The binder, an antibody Fv, covers a surface of an NlpC/P60 domain-containing protein that consists mostly of loops, with exposed aromatic and acidic side chains and a short stretch of helix.

Target sequence: MRLTLNNLVGTPWKELPCWELVVEVYKRAGIQLEPYATYWPDMNSPWHEVKEPEVGDIIVMNLYGNNADHIAVYVGEGKMIHSTEYAGVCIVPIDRLRKRILGVYRHKEAQND

Starting Fv: VH: QVQLQESGPGLVKPSETLSLTCTVSGHNVNYFAKHWVRQAPGKGLEWLGVIDLFGRKTYNTPFTSRLTISVDTSKNQFSLKLSSVTAADTAVYYCARLDTEQSNHWGQGTLVTVSS VL: EIVLTQSPDFQSVTPKEKVTITCRASQSVESWLHWYQQKPDQSPKLLIKHASTLVSGIPSRFSGSGSGTDFTLTINSLEAEDAATYYCQQSMKLPFTFGQGTKLEIK

Here is the predicted structure of the unmutated complex.
Amino acid sequence: MRLTLNNLVGTPWKELPCWELVVEVYKRAGIQLEPYATYWPDMNSPWHEVKEPEVGDIIVMNLYGNNADHIAVYVGEGKMIHSTEYAGVCIVPIDRLRKRILGVYRHKEAQND
Amino acid sequence: QVQLQESGPGLVKPSETLSLTCTVSGHNVNYFAKHWVRQAPGKGLEWLGVIDLFGRKTYNTPFTSRLTISVDTSKNQFSLKLSSVTAADTAVYYCARLDTEQSNHWGQGTLVTVSS
Amino acid sequence: EIVLTQSPDFQSVTPKEKVTITCRASQSVESWLHWYQQKPDQSPKLLIKHASTLVSGIPSRFSGSGSGTDFTLTINSLEAEDAATYYCQQSMKLPFTFGQGTKLEIK
């Protein structure tokens, strides 16, 4: 999956919260996601769990002490793009939050040319 | 299988608060967006609001001052409160999961009548 | 707010005929337009999602088309059980909105 991330880093959280950032990244890749946050894997999900991340995979986390409460996109080289209230949209190493990761998921359409 | 069921009083007096609960079974209430929709007798569907899986709330514009949606995780339930009701609020109320990529489920609906 | 206008409001139809219901959005919803069927005293049931994707378990006589602002629900060869009210619904923007409904009756 090829990502187009220009002009995303530095966007305030109020403009692009974590799910809406994923929607924008996927929209730029030609994949439409639910515009508002209704995601977690269950029956009929367009997502499947993967062991190792590839570019475009989503990373589901427990960042704030709830069960699943945060999401990021893997951008390669051990890094992910996410949006937090504190920092807005930024790219960080996944190792920084590895203990918070609940699972990594790939979209059924992400392997299309 | 996910199931949603509305419960609450079927009769509410004008100016009082309408209060309904949606009981969720077969899934965790925190893992999907929780919608409320209503339908006045013989009329169409009206979207009231949502609380998403991150706890963010959005209410339809006519209801922003009267509507509260909340979640009770310990009971696996979410709730609707509509204050200062009038006869115009008489409707069948539905709780719903309105995902189209994962799941679309509606409760059976409960009629609430606002009458003196 | 995105207003959805359905046409017609009401249609009386003979079994086996083709039925077409339209939905027009006041601004683009891309493909985030969905169709529901509601029978008397029942909850709405999703038929078509994302403009044209038939939901699992829904008969193949139902189909949807369109994008942007103009959408169509088609029932090829109407069955008696298809008597219901049909709604379009958009999920492009909050607040979500529904069309006013199309009531379909059997002659």

Binder residues carry the prefix VH or VL, and numbering is sequential along each chain rather than by an antibody scheme. Each step is compared with the parent sequence, meaning the best design up to that point. All structures and effects on binding are computed, and none is measured.

Step 1, VH p.His27Tyr in CDR-H1, leaves predicted binding about the same. The histidine hydrogen-bonds to target Asp42, whereas the tyrosine makes no lasting contact, which suggests that this bond contributes little. The parent sequence keeps histidine.

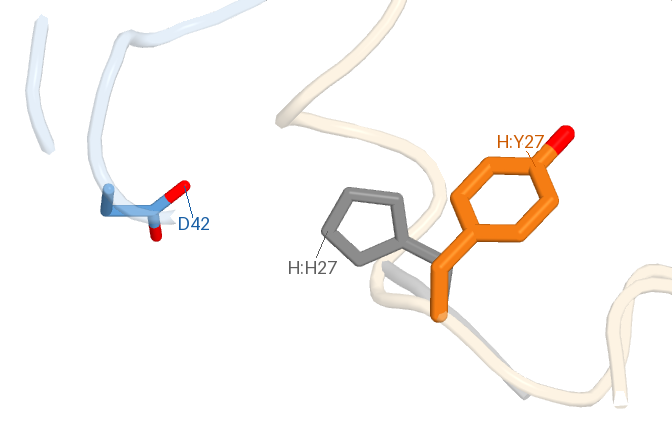
VH p.His27Tyr with target Asp42, showing the old side chain in gray, the new one in orange and the target in blue. The close-ups each come from a single predicted structure, whose polar contacts are dashed; the text follows the consensus of the predictions, so the two can differ.

In step 2, VH p.Ala33Met in CDR-H1 comes out behind in the prediction and is dropped. Alanine rests against target Thr38, perhaps with little room for a longer side chain. The methionine cannot be placed reliably, so this explanation is tentative.

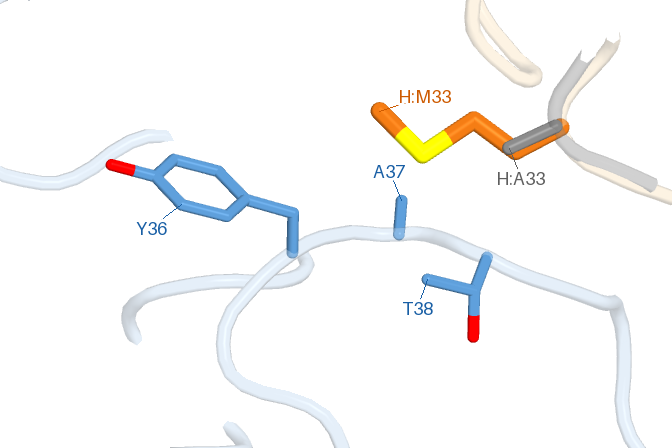
VH p.Ala33Met with target Tyr36, Ala37 and Thr38.

Step 3, VH p.Leu53Val in CDR-H2, is expected to give a stronger binder and is carried forward. Leucine lies against target Ala37, Thr38, Tyr39 and Trp40, of which valine retains only Tyr39. Neighbouring VH Phe54 exchanges target Ala37 and Trp40 for Tyr39 and Ile71. A more compact hydrophobic residue may let the loop settle better, although the contacts alone do not account for the gain.

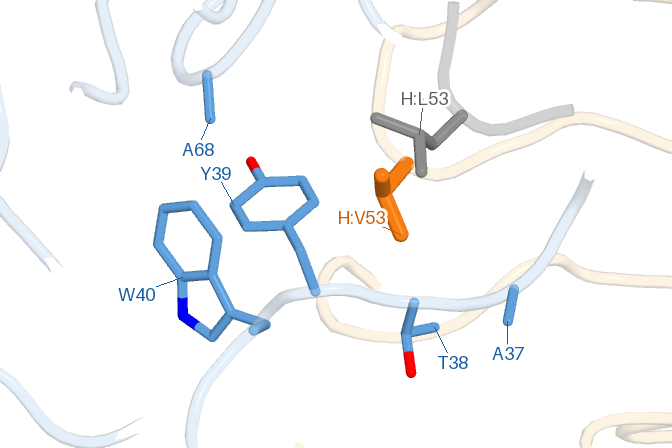
VH p.Leu53Val with target Ala37 to Trp40 and Ala68.

With VL p.Leu94Ala in CDR-L3, step 4, predicted binding is weaker. Leucine sits against target Tyr36, and alanine appears too short to reach it. VH Ala33 and VH His35 gain contact with that tyrosine but apparently do not compensate, and leucine stays.

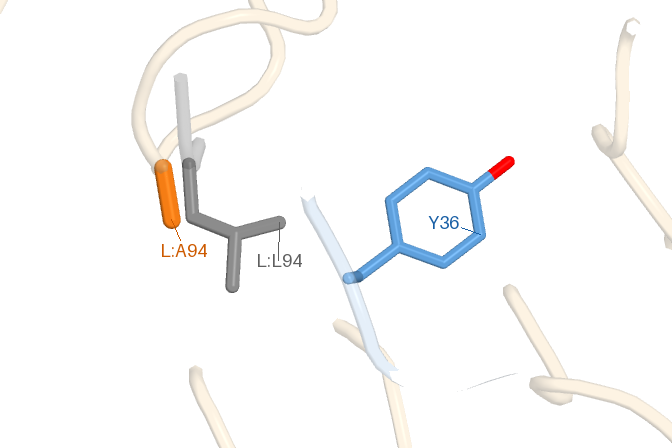
VL p.Leu94Ala with target Tyr36.

Step 5 introduces VH p.Asn30His in CDR-H1, which comes out ahead in the prediction and joins the parent sequence. Asparagine only grazes target Asn67. Histidine lies against target Asn67 and Ala68 and hydrogen-bonds to the backbone of Asn66 and Ala68. Main-chain hydrogen bonds also form between VH Tyr31 and target Trp40, and between VH Ala33 and target Thr38. The imidazole ring, able to both donate and accept, probably helps anchor the whole loop.

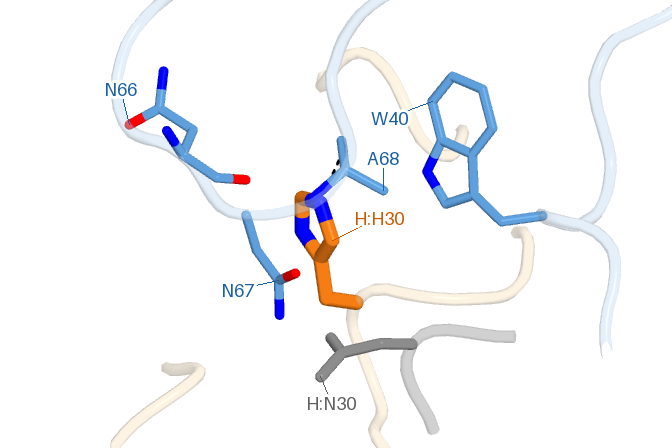
VH p.Asn30His with target Trp40, Asn66, Asn67 and Ala68.

In step 6, VH p.Gln102Glu in CDR-H3 comes out about level in the prediction and is not adopted. Both residues contact target Tyr39 and Ser45. Glutamine hydrogen-bonds to target Ser45 and the backbone of Trp40 and Asp42, while glutamate bonds to the Ser45 backbone and brings a negative charge near Asp42. The contacts do not explain why this exchange costs so little.

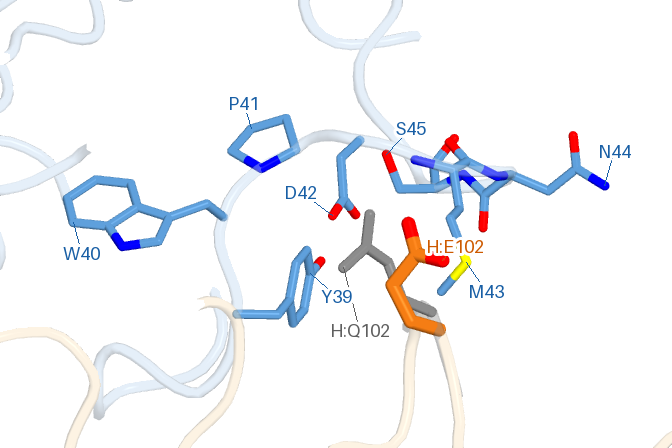
VH p.Gln102Glu with target Tyr39 to Ser45.

The step 7 variant, VL p.Ser91Arg in CDR-L3, is expected to be a weaker binder and is set aside. Serine makes marginal contact with target Pro35 and Tyr36, and arginine merely extends this to Glu34, without a salt bridge. VH Glu101 loses its packing against target Glu34, and VH Tyr31 its hydrogen bond to target Asn67. A bulky, unpaired charge may be hard to accommodate here.

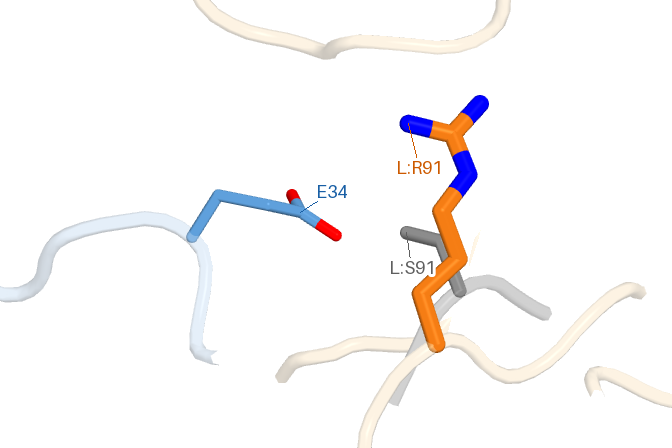
VL p.Ser91Arg with target Glu34.

Step 8, VH p.Glu101Lys in CDR-H3, weakens predicted binding, so glutamate remains. Despite lying near the like charge of target Glu34, the glutamate fits against Glu34, Tyr39 and Pro46 and hydrogen-bonds to Tyr39. Lysine engages only target Glu34, through packing and a backbone hydrogen bond. Losing the other partners seems to outweigh any relief from repulsion.

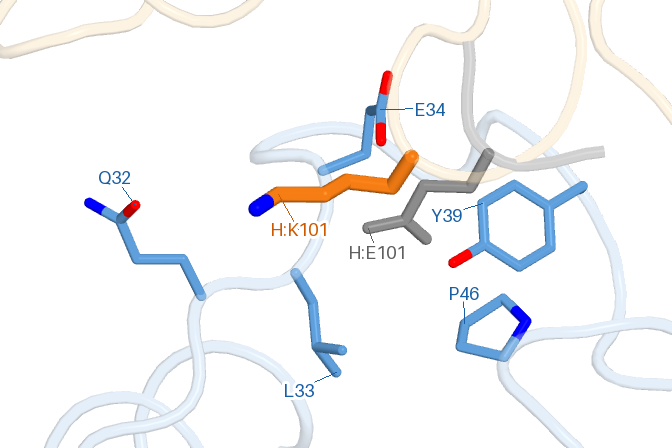
VH p.Glu101Lys with target Glu34, Tyr39 and Pro46.

In step 9, VH p.Val53Thr in CDR-H2 falls behind in the prediction, and valine is retained. In the current parent sequence, valine contacts target Ala37, Tyr39 and Trp40, whereas threonine keeps only Trp40. The two side chains are similar in shape, so the likely cause is a polar hydroxyl facing a largely hydrophobic patch.

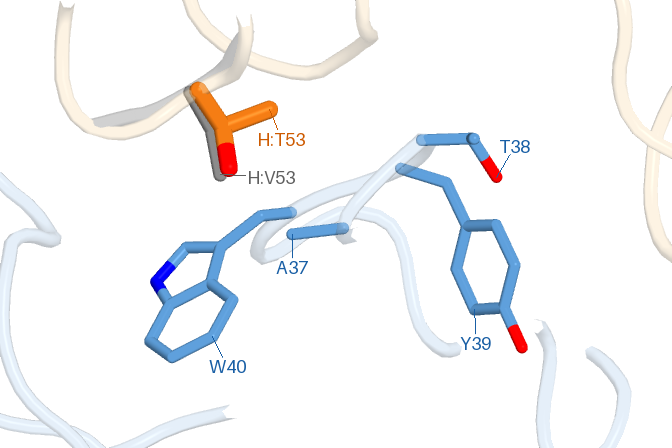
VH p.Val53Thr with target Ala37 to Trp40.

For step 10, VH p.Asp99Val in CDR-H3, predicted binding is weaker and the parent sequence stands. Contact at this position moves from target Tyr39 to Ala37. VH Tyr31 and VH Ala33 also lose their main-chain bonds to target Trp40 and Thr38, suggesting that the aspartate helps keep the adjacent loops in register.

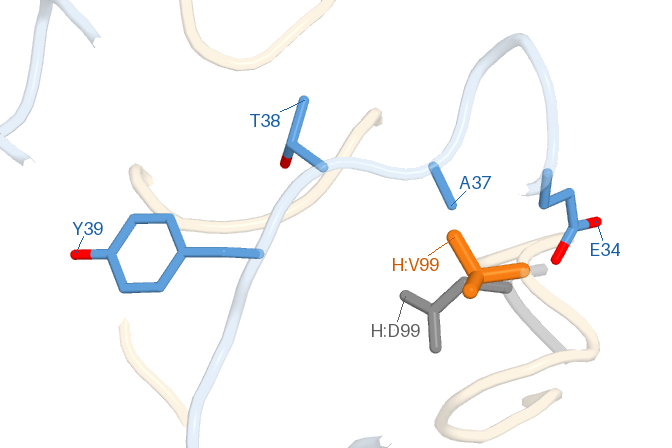
VH p.Asp99Val with target Glu34, Ala37, Thr38 and Tyr39.

Step 11, VH p.Asp52Ala in CDR-H2, is expected to give a much weaker binder and is discarded. Aspartate only brushes target Ala37, and alanine has no stable partner. However, the same CDR-H1 main-chain bonds disappear, VH Val53 leaves target Trp40, and VH Phe54 picks up target Ala68, His70 and Ile71. The aspartate may therefore matter mainly for the shape of the binding loops.

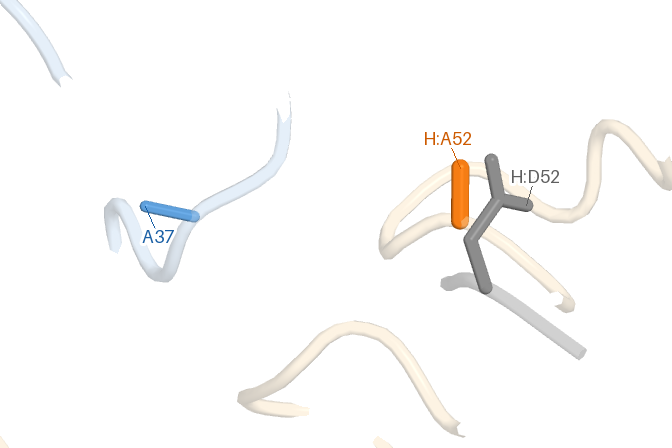
VH p.Asp52Ala with target Ala37.

In step 12, VH p.Arg56Phe in CDR-H2 comes out far behind in the prediction, and arginine is kept. Arginine forms a salt bridge with Glu20 on the target helix. Uncharged phenylalanine offers only a glancing contact with target Trp13, so loss of the ion pair is the probable cause.

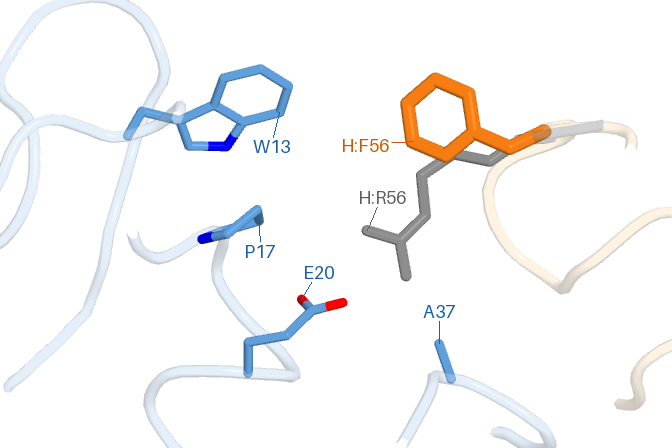
VH p.Arg56Phe with target Trp13, Pro17, Glu20 and Ala37.

With VL p.Ser91Met in CDR-L3, step 13, predicted binding is stronger, and the variant becomes the parent sequence. Like serine, methionine hardly reaches target Pro35 and Tyr36, but VL Phe96 now lies against Tyr36. That contact also appears with arginine at VL position 91, so it cannot be the whole explanation. Methionine may fill space between the binder's loops without the cost of a charge.

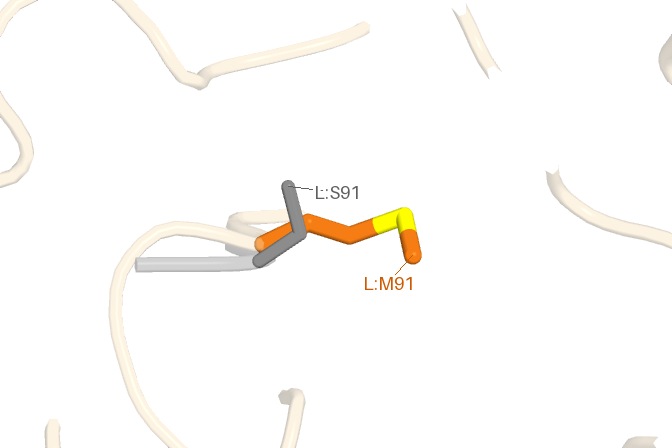
VL p.Ser91Met, with no target residue near enough to be drawn.

Step 14, VH p.Glu101Ser in CDR-H3, comes out behind in the prediction and is not retained. Serine removes the charge repulsion, hydrogen-bonds to target Glu34 and still contacts Tyr39 and Pro46. It gives up glutamate's packing and backbone bond with target Glu34, however, and VH Asp99 now lies near that acid. The repulsion may simply be relocated while the fit loosens.

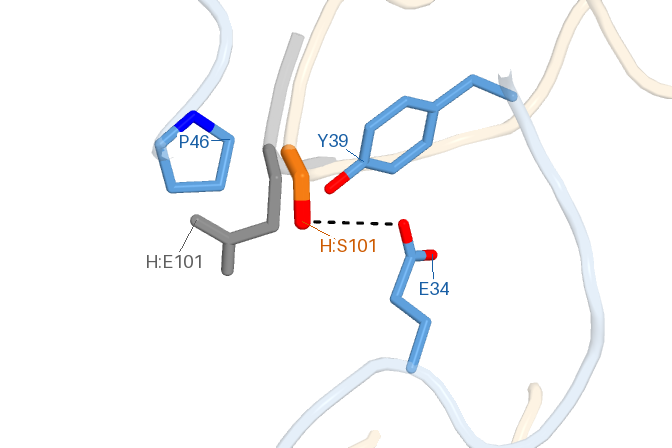
VH p.Glu101Ser with target Glu34, Tyr39 and Pro46.

In step 15, VH p.Phe32Leu in CDR-H1 makes predicted binding much weaker, and phenylalanine stays. The ring only skims target Thr38 and Tyr39, and leucine makes no persistent contact. Meanwhile VH Asp99 loses target Thr38, and VH Thr100 loses its hydrogen bonds to target Glu34. The ring plausibly supports CDR-H3 from within the binder.

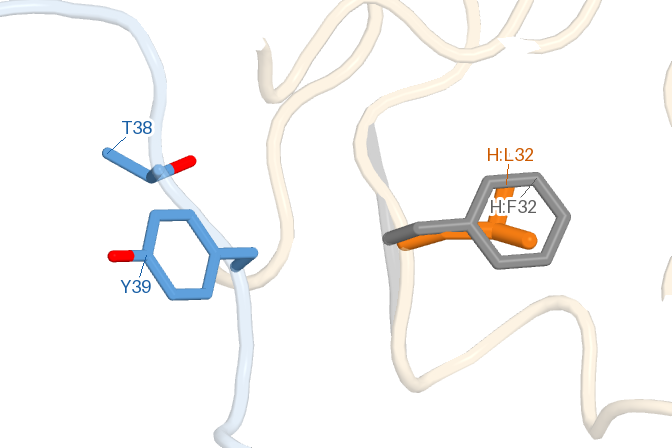
VH p.Phe32Leu with target Thr38 and Tyr39.

The best design overall is VH p.Asn30His + VH p.Leu53Val + VL p.Ser91Met. It is expected to be a much stronger binder than the starting Fv, and its interface is modelled with confidence.

Final Fv: VH: QVQLQESGPGLVKPSETLSLTCTVSGHNVHYFAKHWVRQAPGKGLEWLGVIDVFGRKTYNTPFTSRLTISVDTSKNQFSLKLSSVTAADTAVYYCARLDTEQSNHWGQGTLVTVSS VL: EIVLTQSPDFQSVTPKEKVTITCRASQSVESWLHWYQQKPDQSPKLLIKHASTLVSGIPSRFSGSGSGTDFTLTINSLEAEDAATYYCQQMMKLPFTFGQGTKLEIK

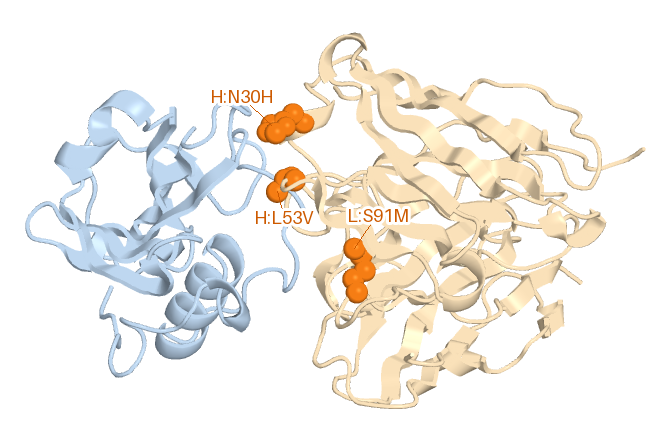
The final complex, with the target in pale blue, the binder in pale orange and the side chains that differ from the start as orange spheres.

The predictions favor a binder that grips the target loop from Glu34 to Pro46 through both hydrophobic packing and backbone hydrogen bonds. VH Tyr31 and a small VH Ala33 pair with its main chain, compact and nonpolar VH Val53 fits beside target Tyr39 and Trp40, and VL Leu94 and VL Phe96 cover target Tyr36. VH Glu101 is preferred to lysine or serine despite the nearby acid. Beyond this loop, the target suits a hydrogen-bonding ring at VH position 30 and a positive charge at VH position 56, opposite target Glu20. VH Phe54 and VL Trp32 supply broad aromatic contact, although neither is varied here.

Behind these contacts, the predictions favor keeping VH Phe32, VH Asp52 and VH Asp99, with an uncharged, hydrophobic methionine at VL position 91. They disfavor bulk at VH 33, polarity at VH 53, truncation at VL 94 and arginine at VL 91. They also caution against replacing a residue merely because it makes little contact with the target.